The binder covers a patch of rat growth/differentiation factor 15 formed by β-strands, the loop joining them and a neighbouring loop. The surface mixes nonpolar side chains with polar and charged ones.

Target sequence: SAHLHPRDSCPLGPGRCCHLETVQATLEDLGWSDWVLSPRQLQLSMCVGECPHLYRSANTHALIKARLHGLQPDRVPAPCCVPSSYTPVVLMHRTDSGVSLQTYDDLVAQGCHCA

Starting antibody Fv, VH and VL: VH: QVQLVQSGAEVKKPGASVKVSCKASGYTFSKYAINWMRQAPGQGLEWMGWIVSFNGQTTYADKFQGRVTFTLDTSISTAYMELSRLRSDDTAVYYCARVESGSDEGNFDYWGQGTLVTVSS VL: DVVMTQSPLSLPVTLGQPASISCRSSQSLLWGDTVNLLHWYLQKPGQSPQLLIYLASNRASGVPDRFSGSGSGTDFTLKISRVEAEDVGVYYCMQIAEYPLTFGQGTKLEIK

Numbering is sequential along each chain. Each mutant is made from the running best, initially the starting design, and ranked against it. All structures and effects on binding are computed, not measured.

## Mutant 1: VH position 105

Q: Does VH p.Glu105Phe retain, exceed or fall short of the binding of the running best?

A: It is predicted to fall short. An aromatic ring replaces a negative charge in CDR-H3. Neither the starting design nor the mutant can be placed reliably on the target, so contacts cannot explain the loss.

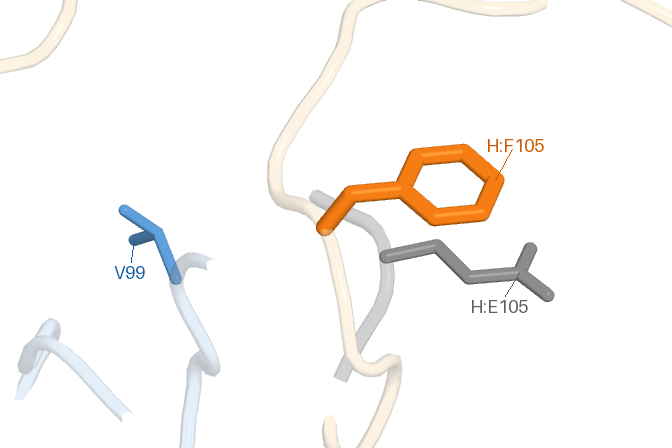
VH p.Glu105Phe, with the old side chain in gray, the new one in orange and target Val99 in blue. Only one of the repeated predictions is pictured each time, with dashes for its possible hydrogen bonds; only those that persist from model to model count as bonds in the text.

## Mutant 2: VH position 57

Q: Could VH p.Gln57Leu weaken the interaction with the target?

A: Yes, it is expected to. Leucine lacks the hydrogen-bonding amide of this CDR-H2 glutamine, but both complexes are too uncertain to show whether that is the cause.

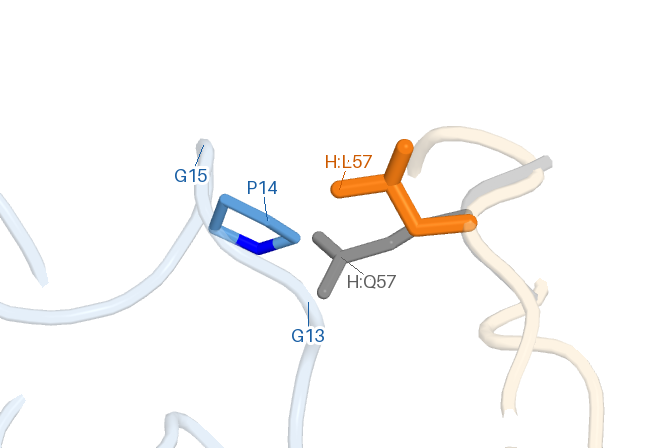
VH p.Gln57Leu, with the old binder laid onto the new pose and target Gly13, Pro14 and Gly15 drawn.

## Mutant 3: VH position 33

Q: Is binding preserved, improved or reduced following VH p.Ala33Gly?

A: Reduced, by prediction. Glycine removes a methyl group and may loosen CDR-H1, although there is no dependable binding geometry to check this against.

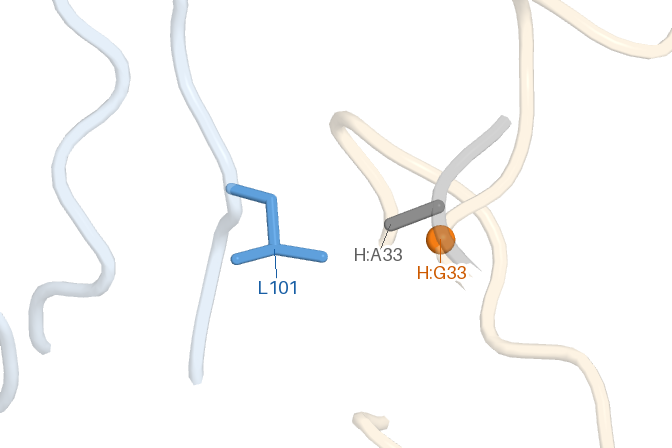
VH p.Ala33Gly with target Leu101.

## Mutant 4: VH position 52

Q: Does VH p.Val52Ile reduce the binder's affinity?

A: No, predicted affinity stays about the same. This CDR-H2 side chain grows by one carbon and remains branched and nonpolar. The binder's placement is still unsettled, and valine stays.

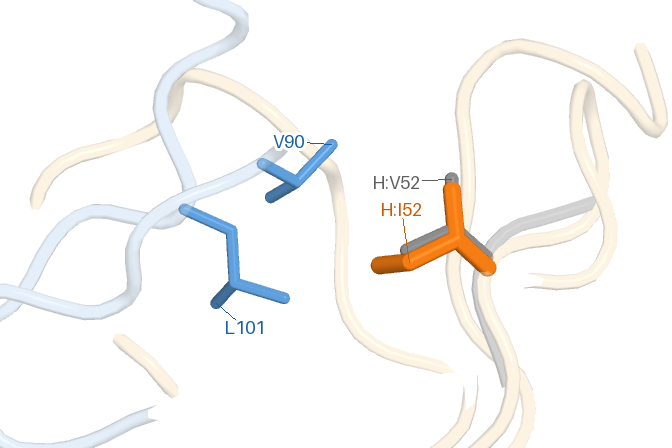
VH p.Val52Ile with target Val90 and Leu101.

## Mutant 5: VH position 104

Q: Does VH p.Asp104Leu match, exceed or fall short of the running best?

A: Its computed binding falls short. CDR-H3 trades a small, charged hydrogen-bond acceptor for a nonpolar side chain. Neither version yields trustworthy contacts, so the reason remains open.

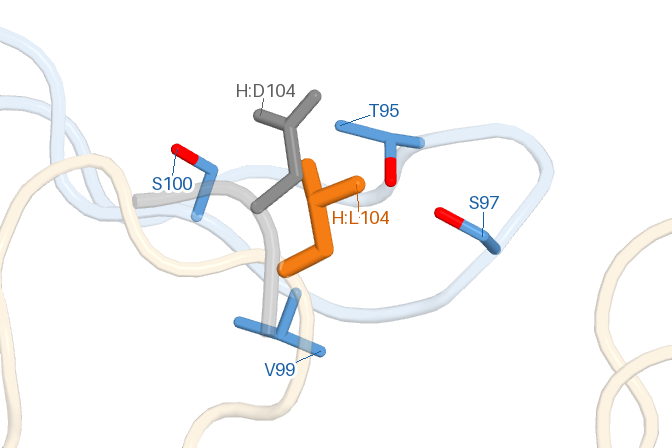
VH p.Asp104Leu with target Thr95, Ser97, Val99 and Ser100.

## Mutant 6: VH position 59

Q: Could VH p.Thr59Asn weaken the interaction?

A: Probably, though the prediction leaves some doubt. An amide replaces threonine's hydroxyl and methyl groups in CDR-H2, and neither complex is defined well enough to interpret. The starting design remains the running best.

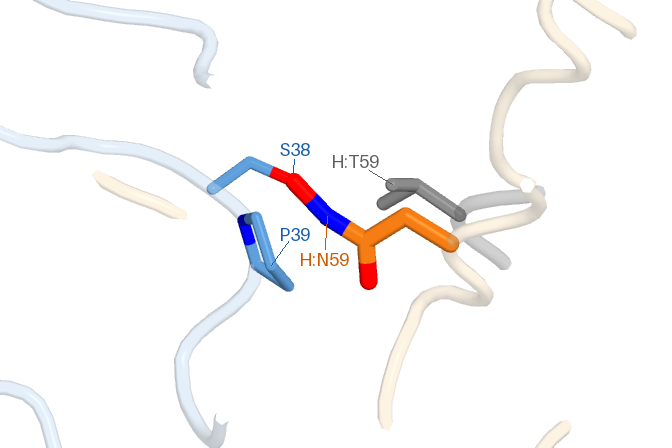
VH p.Thr59Asn with target Ser38 and Pro39.

## Mutant 7: VL position 99

Q: Is binding preserved, improved or reduced following VL p.Tyr99Val?

A: Predicted binding improves. With tyrosine at this CDR-L3 position, the binder has no reliable placement. With valine it gains one, and the new side chain rests against target Leu37. A compact nonpolar group may fit where the long phenolic ring cannot. This mutant becomes the running best.

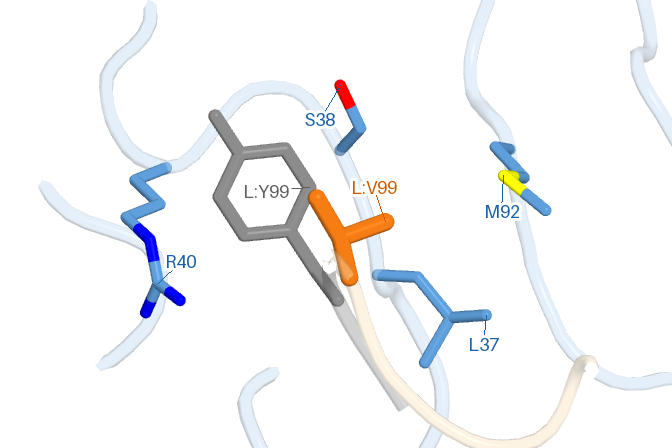
VL p.Tyr99Val with target Leu37, Ser38, Arg40 and Met92.

## Mutant 8: VL position 96

Q: Does VL p.Ile96Tyr reduce the binder's affinity?

A: Yes, it lowers predicted affinity. Isoleucine in CDR-L3 sits against target Val99, whereas tyrosine makes the whole binding arrangement uncertain again. The larger, more polar ring plausibly disrupts a close aliphatic fit. Isoleucine stays.

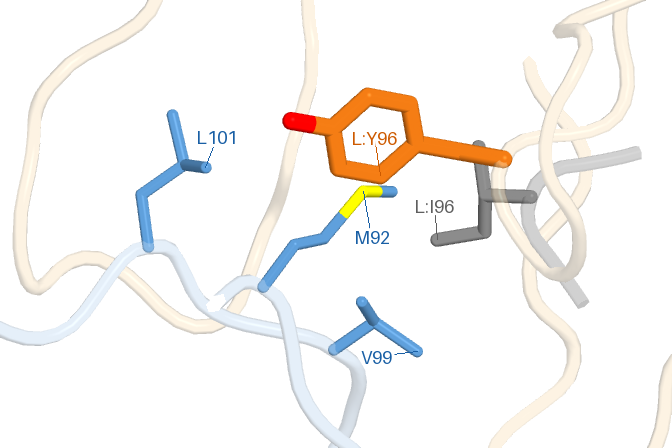
VL p.Ile96Tyr with target Met92, Val99 and Leu101.

## Mutant 9: VH position 106

Q: Does VH p.Gly106Phe retain, exceed or fall short of the binding of the running best?

A: It is predicted to exceed it by a wide margin. This CDR-H3 glycine only grazes target Val99. Phenylalanine lies across target Met92, Val99 and Leu101, and its main chain hydrogen-bonds to that of target Val99.

The ring probably shields this nonpolar patch from water, which glycine has no side chain to do. That appears to outweigh a lost hydrogen bond between VH Asp104 and target Ser97. The replacement is carried forward.

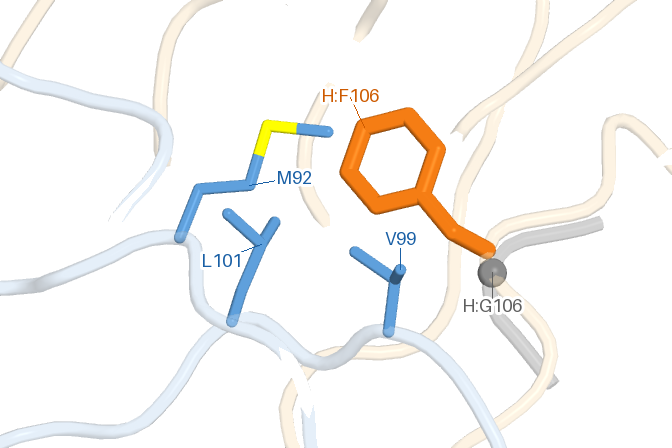
VH p.Gly106Phe with target Met92, Val99 and Leu101.

## Mutant 10: VH position 103

Q: Could VH p.Ser103Asp weaken the interaction?

A: Unlikely; binding is expected to stay similar. Either CDR-H3 residue hydrogen-bonds to target Ser100 through its own backbone, which may explain why the side chain matters little. Backbone hydrogen bonds from VH Phe106 to target Val99 and from VL Val99 to target Arg40 disappear without evident cost. Serine stays.

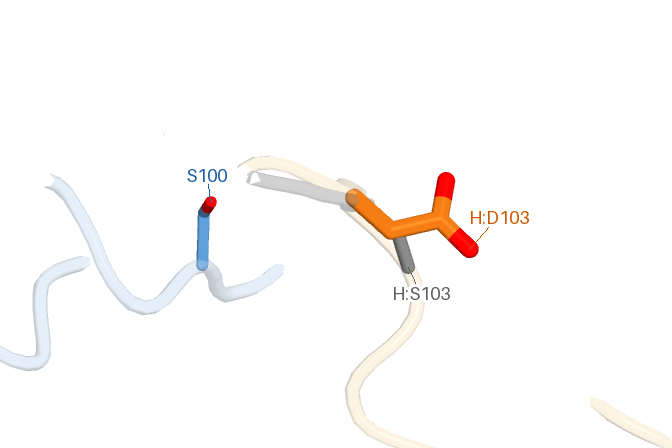
VH p.Ser103Asp with target Ser100.

## Mutant 11: VH position 30

Q: Is binding preserved, improved or reduced following VH p.Ser30Thr?

A: Preserved, as modelled. Neither residue at this CDR-H1 position makes lasting contact with the target, so the extra methyl presumably has nothing to engage. Elsewhere, VH Asp104 stops packing against target Thr95. The running best is unchanged.

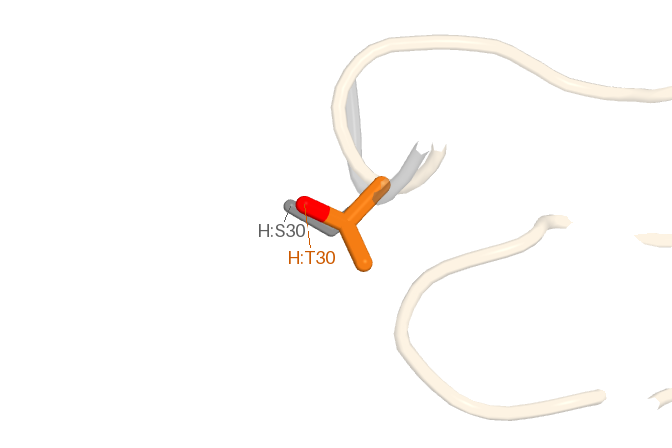
VH p.Ser30Thr, with no target residue close enough to draw.

## Mutant 12: VH position 50

Q: Does VH p.Trp50Val reduce the binder's affinity?

A: No, computed affinity is about level. The CDR-H2 tryptophan leans on target Met92 and Leu101, while valine has no consistent contact. Also lost are the packing of VH Asp104 against target Thr95 and the backbone hydrogen bonds from VH Phe106 to target Val99 and VL Val99 to target Arg40.

New contacts may compensate: VH Val52 meets target Leu101, VH Thr59 meets target Ser38, and VL Thr34 hydrogen-bonds to the backbone of target Asp96. Tryptophan stays.

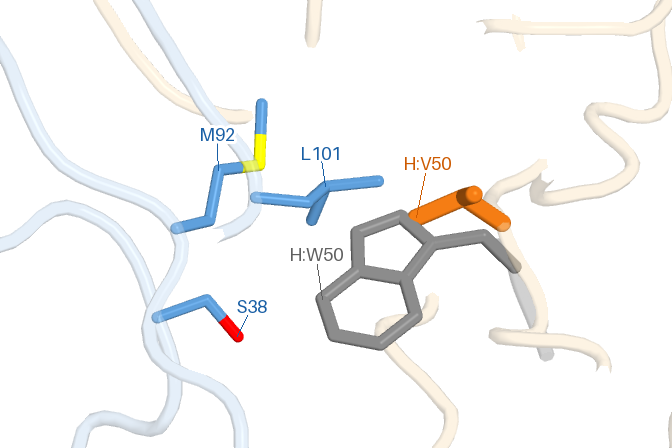
VH p.Trp50Val with target Ser38, Met92 and Leu101.

## Mutant 13: VH position 101

Q: Does VH p.Ser101Leu match, exceed or fall short of the running best?

A: It exceeds it in predicted binding. Serine in CDR-H3 only brushes target Leu101, whereas leucine nestles against it, probably burying more nonpolar surface. VH Asn55 gains a hydrogen bond to the backbone of target Pro88, and VH Asp104 regains its bond to target Ser97. The VH Gly102 backbone loses one to target Ser100. This mutant becomes the running best.

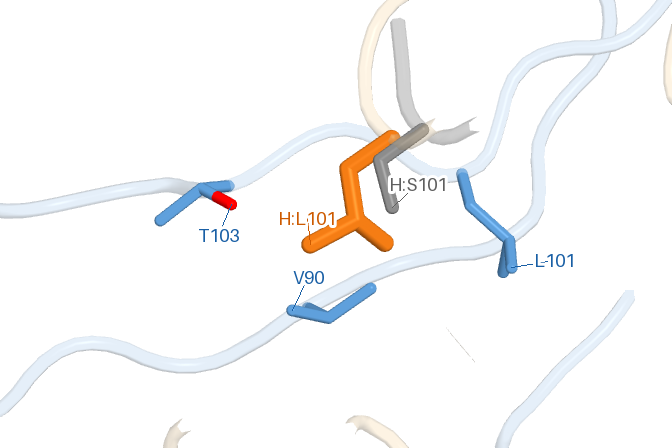
VH p.Ser101Leu with target Val90, Leu101 and Thr103.

## Mutant 14: VH position 99

Q: Could VH p.Val99Tyr weaken the interaction?

A: Unlikely; predicted binding is similar. This CDR-H3 valine scarcely reaches target Leu101. Tyrosine presses against that residue and hydrogen-bonds to its backbone and to target Ser100. VH Trp50 adds contact with target Ser38 and Met92, and VH Gly102 recovers its bond to target Ser100. However, VH Phe106 loses contact with target Leu101, so the gains may be offset. Valine stays.

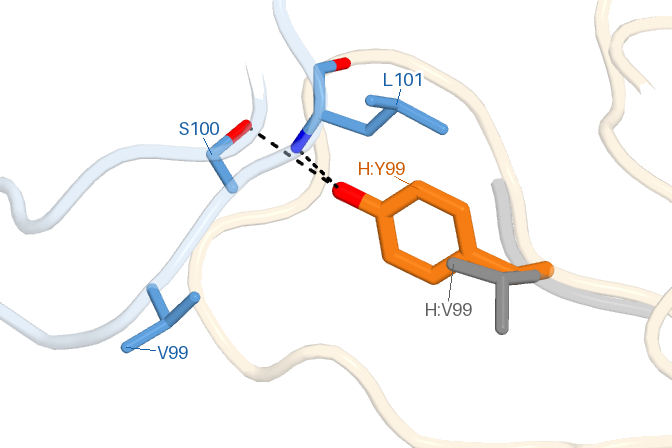
VH p.Val99Tyr with target Val99, Ser100 and Leu101.

## Mutant 15: VH position 102

Q: Is binding preserved, improved or reduced following VH p.Gly102Glu?

A: It is predicted to be preserved. Glutamate keeps this CDR-H3 position's main-chain hydrogen bond with target Leu101, lies against target Gln102 and hydrogen-bonds to the backbone and side chain of target Thr103. The bonds from VH Asn55 to target Pro88 and VH Asp104 to target Ser97 are lost. These losses, and the cost of stripping water from a carboxylate, may cancel the gains. Glycine stays.

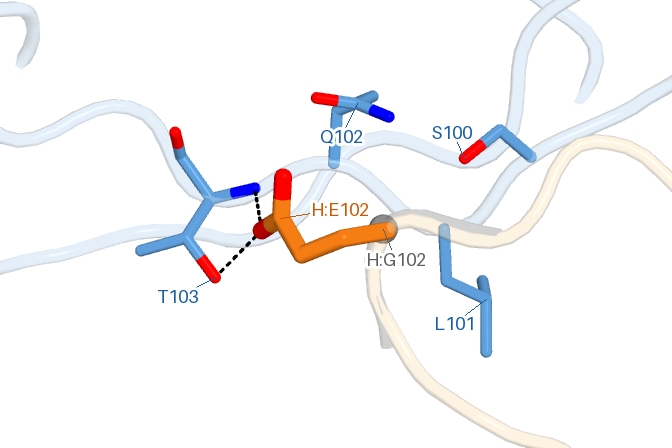
VH p.Gly102Glu with target Ser100, Leu101, Gln102 and Thr103.

## What this target wants

The overall best is mutant 13, which combines VL p.Tyr99Val, VH p.Gly106Phe and VH p.Ser101Leu. It is predicted to bind far better than the starting design, and its interface is modelled with moderate confidence.

Final sequence: VH: QVQLVQSGAEVKKPGASVKVSCKASGYTFSKYAINWMRQAPGQGLEWMGWIVSFNGQTTYADKFQGRVTFTLDTSISTAYMELSRLRSDDTAVYYCARVELGSDEFNFDYWGQGTLVTVSS VL: DVVMTQSPLSLPVTLGQPASISCRSSQSLLWGDTVNLLHWYLQKPGQSPQLLIYLASNRASGVPDRFSGSGSGTDFTLKISRVEAEDVGVYYCMQIAEVPLTFGQGTKLEIK

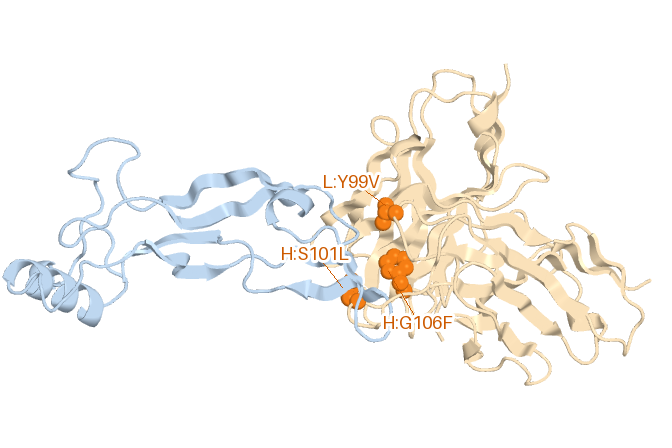
The whole final complex, with the target in pale blue, the binder in pale orange and the side chains that differ from the start as orange spheres.

The predictions favor nonpolar cover for target Met92, Val99 and Leu101: phenylalanine at VH 106 spanning the patch, leucine at VH 101 against target Leu101 and isoleucine at VL 96 against target Val99. A compact valine at VL 99 meets target Leu37 and Met92. VH Phe54 and VL Trp31 add aromatic packing in the model, though neither is varied here.

Polar contacts accompany this core. The CDR-H3 backbone pairs with the target strand from Val99 to Leu101, and VH Asp62 forms a salt bridge with target Arg40. The predictions favor keeping VH Asp104, VH Gln57 and probably VH Thr59. In the final model these hydrogen-bond to target Thr95 and Ser97, the target Val90 backbone and target Ser38, respectively.

The predictions disfavor tyrosine at VL 96 or 99, leucine at VH 57 or 104, phenylalanine at VH 105 and glycine at VH 33. They favor adding hydrophobic bulk where it fits against a nonpolar partner, and show no clear benefit from the extra hydrogen bonds at VH 99 or 102, which come with lost contacts elsewhere.